Client: My target is an AAA+ ATPase domain-containing protein from unclassified Chloroflexota: MPDPLLIVFAGMPGTGKTSLARAVARELRAAYLDKDTIKDGVMVLADQLRLDQGEQLAGPLSYELLVSLARDNLTLGLSVVLDSPAGYQVFREKVKGLARGVKANLKLIECICTDEKLLRQRVEGRGPGLPAYRTQDWGAYQRQRGQFERLTDQRLVIDTAESLVVNLRRVLAYLGQPASGSDSD

The starting design is a 70-residue minibinder: NKEEILAQVRFIKKILKALKRMMEEAKKAGDEEIFKKYEKIYKAILDFVKENMKGTDDPEVIEEFKKVLK

A model of the two together, with the target as the first chain:
Amino acid sequence: MPDPLLIVFAGMPGTGKTSLARAVARELRAAYLDKDTIKDGVMVLADQLRLDQGEQLAGPLSYELLVSLARDNLTLGLSVVLDSPAGYQVFREKVKGLARGVKANLKLIECICTDEKLLRQRVEGRGPGLPAYRTQDWGAYQRQRGQFERLTDQRLVIDTAESLVVNLRRVLAYLGQPASGSDSD
Amino acid sequence: NKEEILAQVRFIKKILKALKRMMEEAKKAGDEEIFKKYEKIYKAILDFVKENMKGTDDPEVIEEFKKVLK
């Protein structure tokens, strides 16, 4: 039986990372683990306990829970897709250690968007259906983006200026998975 | 309902385990302020579990709470 995949999506908000990550998880029937969903659960508990600085706890705790949940699924032989910013090298080193410890094949996928007009539109919340709380100042966004340009890890870089269908095919090929309609096993 | 209660208890167990790892990391880094912050939260969650265990008679729920307190 092949070792499970640990698929880590990295990238700034607004790059379309979540749509691609969910599509990959669906194709592989992998566990999809979203940091924001975990953080929301921690915030509910923090509110129930009336913890001071609950939001400051929720960030670090959600990363630890993400790694723990990934370990549980990988140990069961299930592939896992992690949807988080993954901008912190400490977190990327933790997922590398996890993959080694459970004999999972780590695949890192960095999402960028080279269409600056599209990216700015997404960041500034001009598209229909974008939550208002995810709208960011373009200047602040560009400063944050500089921090992600230093990824040196072995990875696939995906430009979300390309269509979701094209990018999904590229990711599946990178993961060693057949595209829909392929003759491979 | 019972399945929702059990799921919440199991989630709390994972939170406590994650907090223990965070406390260990703070200790290794010599960051006593962060360690004390996490320890206070850890104890608050344990107290919450103990109070909720008193409020149930269901043996399966009680057993799951006991696993959290170990």

What is the site like?

Consultant: It is mostly helical and rich in leucine, including the target's Leu49, Leu57, Leu61 and Leu65, with Glu64, Asp72 and Lys94 supplying charge and Leu51 and Gln53 in loops. The binder meets it with two helices. All structures and effects here come from a structural model, so they are plausible predictions that remain unverified.

Client: What does K37F do?

Consultant: It ranks higher and becomes the working design. On binder helix 2, Lys37 hydrogen-bonds to the target's Gln53, whereas Phe37 lies against both Gln53 and Leu57. The broad ring probably covers this partly greasy surface better. The binder's Ile45 also gains the target's Leu45, and Phe48 gains Gln48.

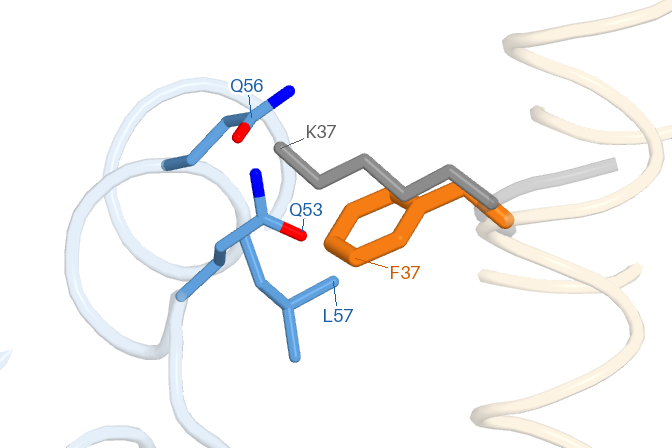
K37F beside the target's Gln53, Gln56 and Leu57, with the old side chain gray, the new one orange and target residues blue. These views use one predicted model apiece and draw its polar contacts as dashes; the text goes by what most predictions agree on, which may be fewer bonds.

Client: And Y38P, next door?

Consultant: That candidate ranks far lower, with no reliable pose. Tyr38 only grazes the target's Leu57 and Pro60, so the likelier cause is proline disrupting helix 2, since it cannot donate a backbone hydrogen bond.

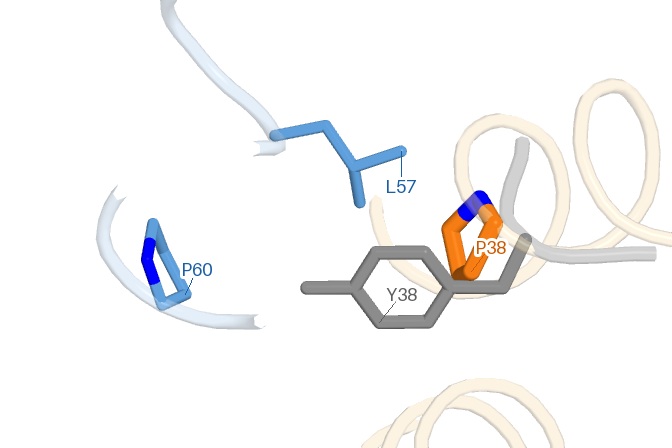
Y38P with the target's Leu57 and Pro60.

Client: What about F11L/I45Y?

Consultant: The pair is predicted to be very harmful, leaving the binder's placement uncertain. Phe11 on helix 1 normally rests on the target's Gly41 and Leu65, and Ile45 on helix 2 meets Leu45 and Leu49. Leucine may underfill one spot or tyrosine crowd the other; the effects cannot be separated.

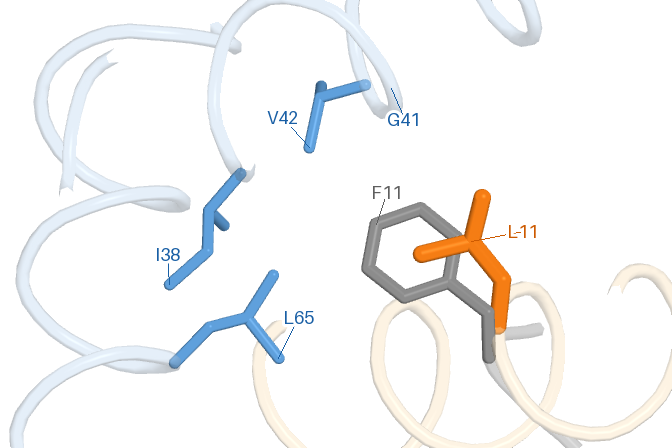
F11L laid onto the earlier pose, near the target's Ile38, Gly41, Val42 and Leu65.

Client: How does F37L compare?

Consultant: It ranks much lower, and no dependable pose emerges. Leucine replaces the ring that covers the target's Gln53 and Leu57. Even the original lysine allows a pose, so hydrophobicity alone seems insufficient; reach and shape may matter.

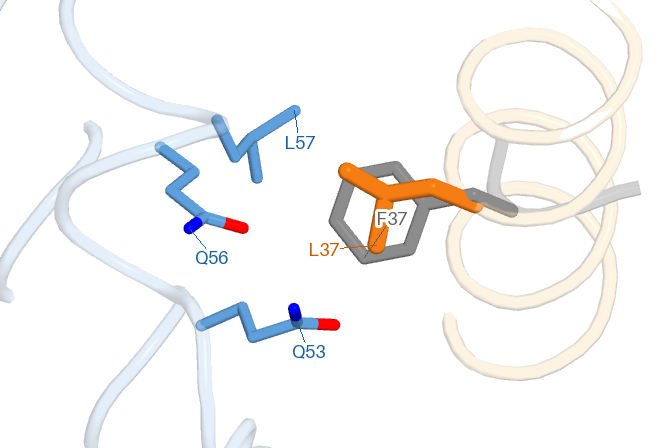
F37L with the target's Gln53, Gln56 and Leu57.

Client: Suppose we take I41V/N52R?

Consultant: This ranks higher, and both mutations are carried forward. On helix 2, the smaller Val41 keeps isoleucine's contacts with the target's Leu51 and Leu57, while neither Asn52 nor Arg52 steadily touches the target. The contacts don't explain the gain or show which mutation earns it.

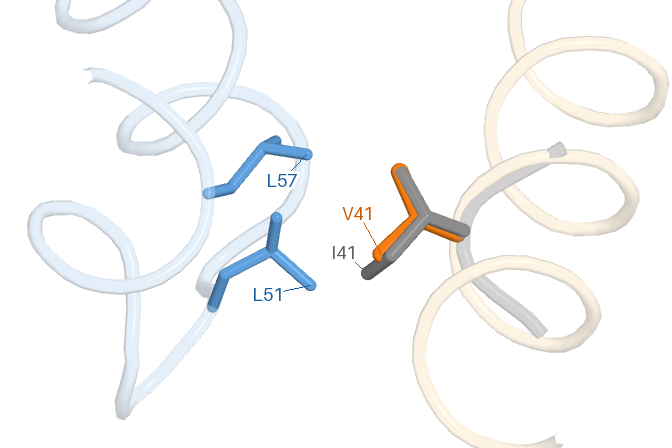
I41V with the target's Leu51 and Leu57.

Client: What happens with Q8N/I15Y?

Consultant: The pair is predicted to be harmless, with no gain, so the working design stands. On helix 1, Tyr15 adds the target's Val42 and Leu45 to the Leu61 and Leu65 that isoleucine touches. However, the binder's Phe48 loses Leu45, and Asn8 lacks glutamine's faint contact with the target's Gln48. These changes may cancel.

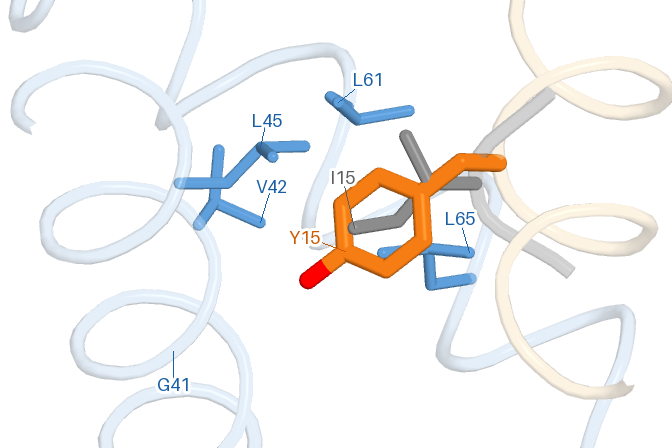
I15Y among the target's Gly41, Val42, Leu45, Leu61 and Leu65.

Client: And E32Q?

Consultant: It ranks about level and is not kept. Neither side chain at this helix 2 position makes lasting target contact, which probably explains why removing the charge matters little.

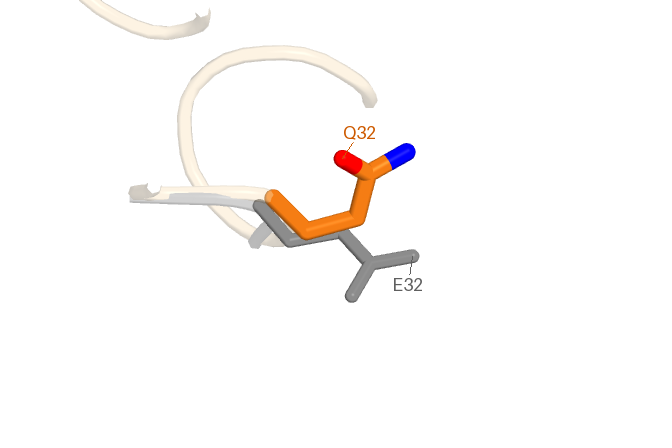
E32Q, with no target residue close enough to draw.

Client: How does A18N/F37I fare?

Consultant: It ranks far lower. Ile37 merely brushes the target's Gln53, where Phe37 spans Gln53, Gln56 and Leu57, and the binder's Phe48 loses Leu45 and Gln48. On helix 1, Asn18 still meets the target's Leu65, but brings a polar amide where alanine has a methyl. Losing the ring fits the F37L result, though either mutation could contribute.

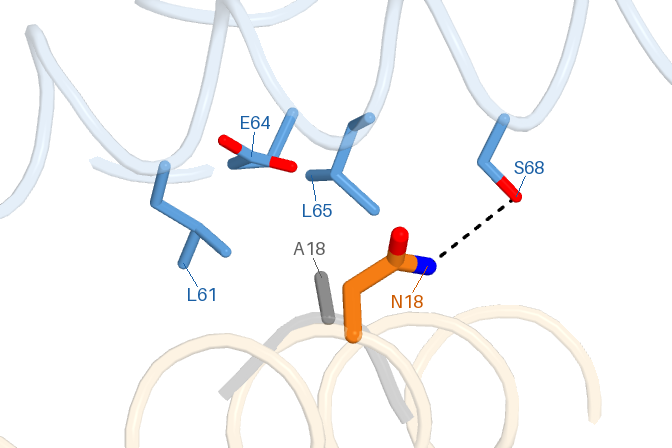
A18N with the target's Leu61, Glu64, Leu65 and Ser68.

Client: What about F11I alone?

Consultant: The prediction is that it is harmful. Ile11 holds no steady target contact, giving up Gly41 and Leu65. The binder's Ala18 also loses Leu65, and its Ile45 and Phe48 both lose the target's Leu45. Glycine leaves room that a ring can fill, and filling it may help seat both helices.

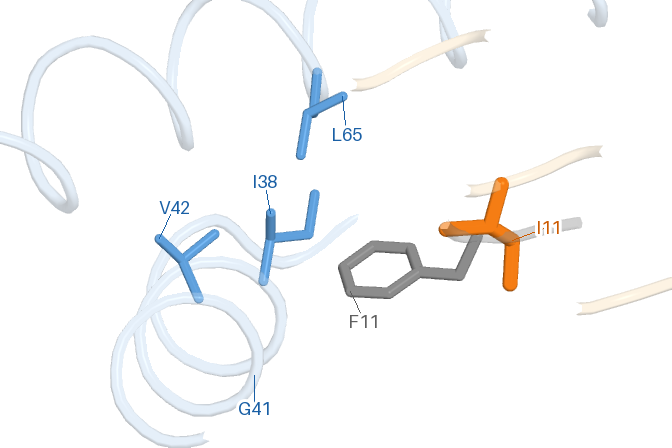
F11I near the target's Ile38, Gly41, Val42 and Leu65.

Client: And L19H/E25D/I45K?

Consultant: Together they rank far lower, and the model cannot place the binder with confidence. Lys45 puts a charge where isoleucine meets the target's Leu45 and Leu49. On helix 1, shorter Asp25 might miss glutamate's salt bridge to the target's Lys94, and His19 adds polarity where leucine skims Leu57 and Leu61. Any of these could be responsible.

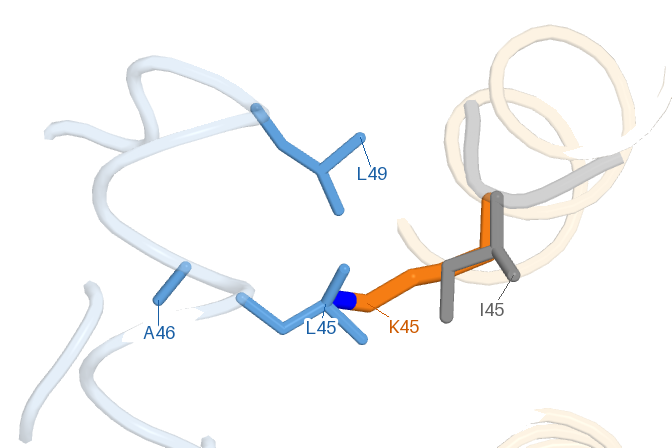
I45K laid onto the earlier pose, beside the target's Leu45, Ala46 and Leu49.

Client: What does A44E do?

Consultant: It is predicted to be harmless but brings no benefit, so alanine stays. On helix 2, Ala44 grazes the target's Leu49, and Glu44 grazes Leu49 and Leu51. At this edge, the charge can presumably stay in water.

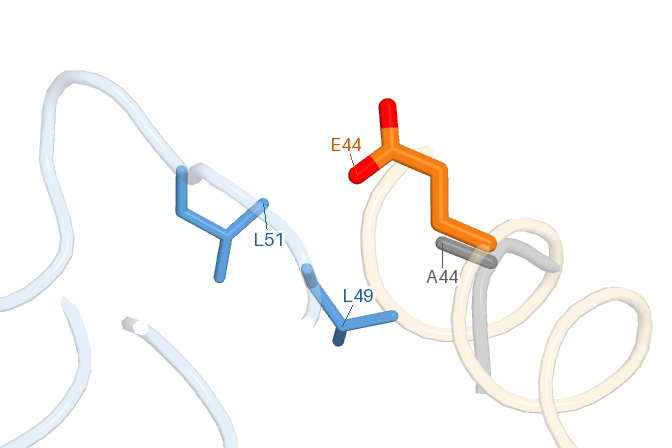
A44E with the target's Leu49 and Leu51.

Client: And L19M?

Consultant: The ranking hardly moves, and leucine is retained. Met19 makes fuller contact with the target's Leu57 and Leu61, but the binder's Ile45 loses Leu49 and Phe48 loses Leu45. Helix 1 may be gaining at the expense of helix 2.

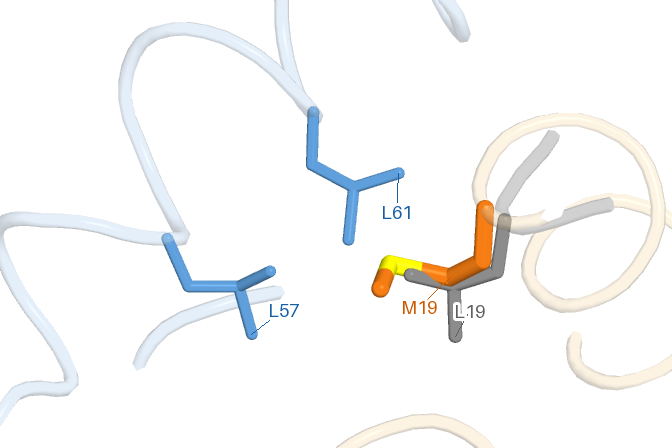
L19M with the target's Leu57 and Leu61.

Client: How about K14R?

Consultant: It is predicted to be helpful and joins the working design. Lys14 on helix 1 touches the target's Leu69 and forms a salt bridge with Asp72. Arg14 keeps both, adds packing against Leu65 and Ser68, and hydrogen-bonds to Ser68. Its broad guanidinium group likely helps by engaging several partners at once.

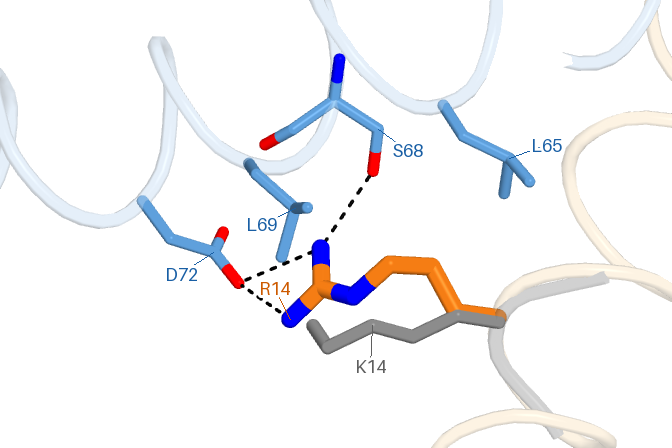
K14R with the target's Leu65, Ser68, Leu69 and Asp72.

Client: What about A44F?

Consultant: That ranks much lower. Phe44 presses on the target's Leu49, which alanine only grazes, while the binder's Phe48 loses Gln48. Since flexible glutamate is tolerated, the rigid ring may be nudging helix 2, though these small contact changes don't fully explain the drop.

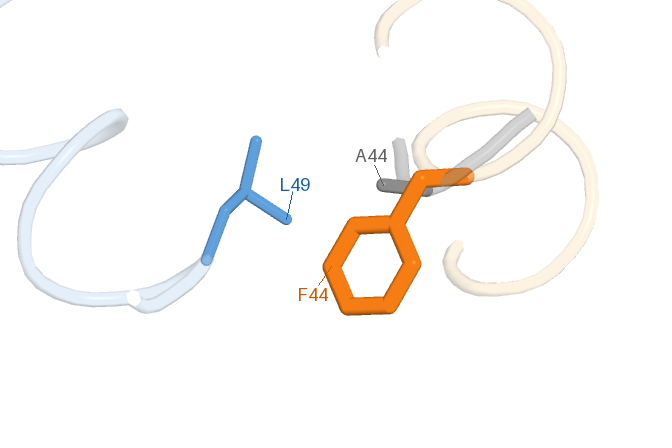
A44F with the target's Leu49.

Client: And I15V/M23I/K40D?

Consultant: This candidate ranks higher and becomes the working design. Val15 keeps the target's Leu61 and Leu65 and adds Leu45. Nearby, the binder's Gln8 gains a hydrogen bond to Gln48, Phe11 reaches Val42, and Ile12 reaches Leu45. Valine may let helix 1 settle closer. Binder positions 23 and 40 make no steady target contact before or after, but could still share the credit.

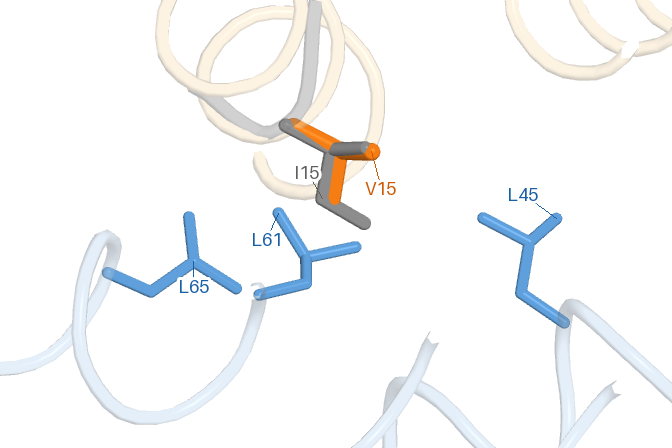
I15V with the target's Leu45, Leu61 and Leu65.

Client: What does E24K/D47E do?

Consultant: It ranks about the same and is not adopted. Position 24 on helix 1 and position 47 on helix 2 lack stable target contacts in either form, so even the charge reversal seems to matter little.

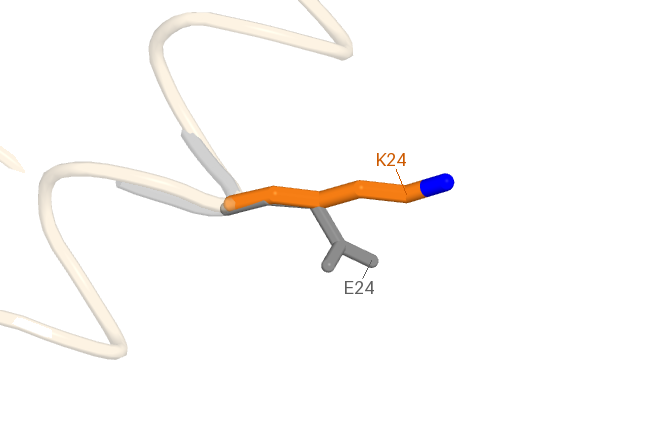
E24K, with no target residue near enough to show.

Client: Which design comes out best overall?

Consultant: The one carrying K14R/I15V/M23I/K37F/K40D/I41V/N52R. It ranks far higher than the start, and its interface is confidently predicted: NKEEILAQVRFIKRVLKALKRMIEEAKKAGDEEIFKFYEDVYKAILDFVKERMKGTDDPEVIEEFKKVLK

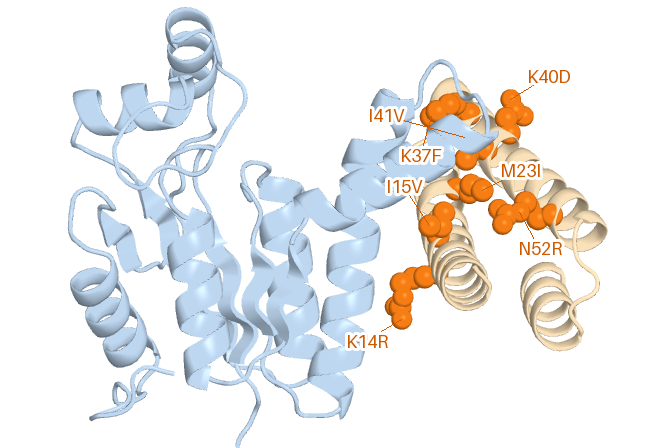
The final complex, with the target pale blue, the binder pale orange and side chains that differ from the start as orange spheres.

Client: So what does this target want from a binder?

Consultant: The predictions favor two intact helices covering its leucines, with phenylalanine at binder position 11 over the target's Gly41, Val42 and Leu65, and at 37 over Gln53, Gln56 and Leu57. Compact nonpolar residues at binder positions 15, 18, 41 and 45 fill in, supported by Ile12, Met22, Tyr38 and Phe48, although position 15 also accepts tyrosine alongside Q8N.

Around that core, they favor arginine at binder position 14 for the target's Ser68 and Asp72. The best design also pairs its Arg21 with the target's Glu64, Glu25 with Lys94, and Gln8 with Gln48, though none of these is tested alone.

They argue against branched aliphatic replacements for Phe11 or Phe37, proline at 38 and phenylalanine at 44. Tyrosine or lysine at 45 is suspect, but only from combined mutations. Extra contact at one position is worth having mainly when the rest of the interface stays seated.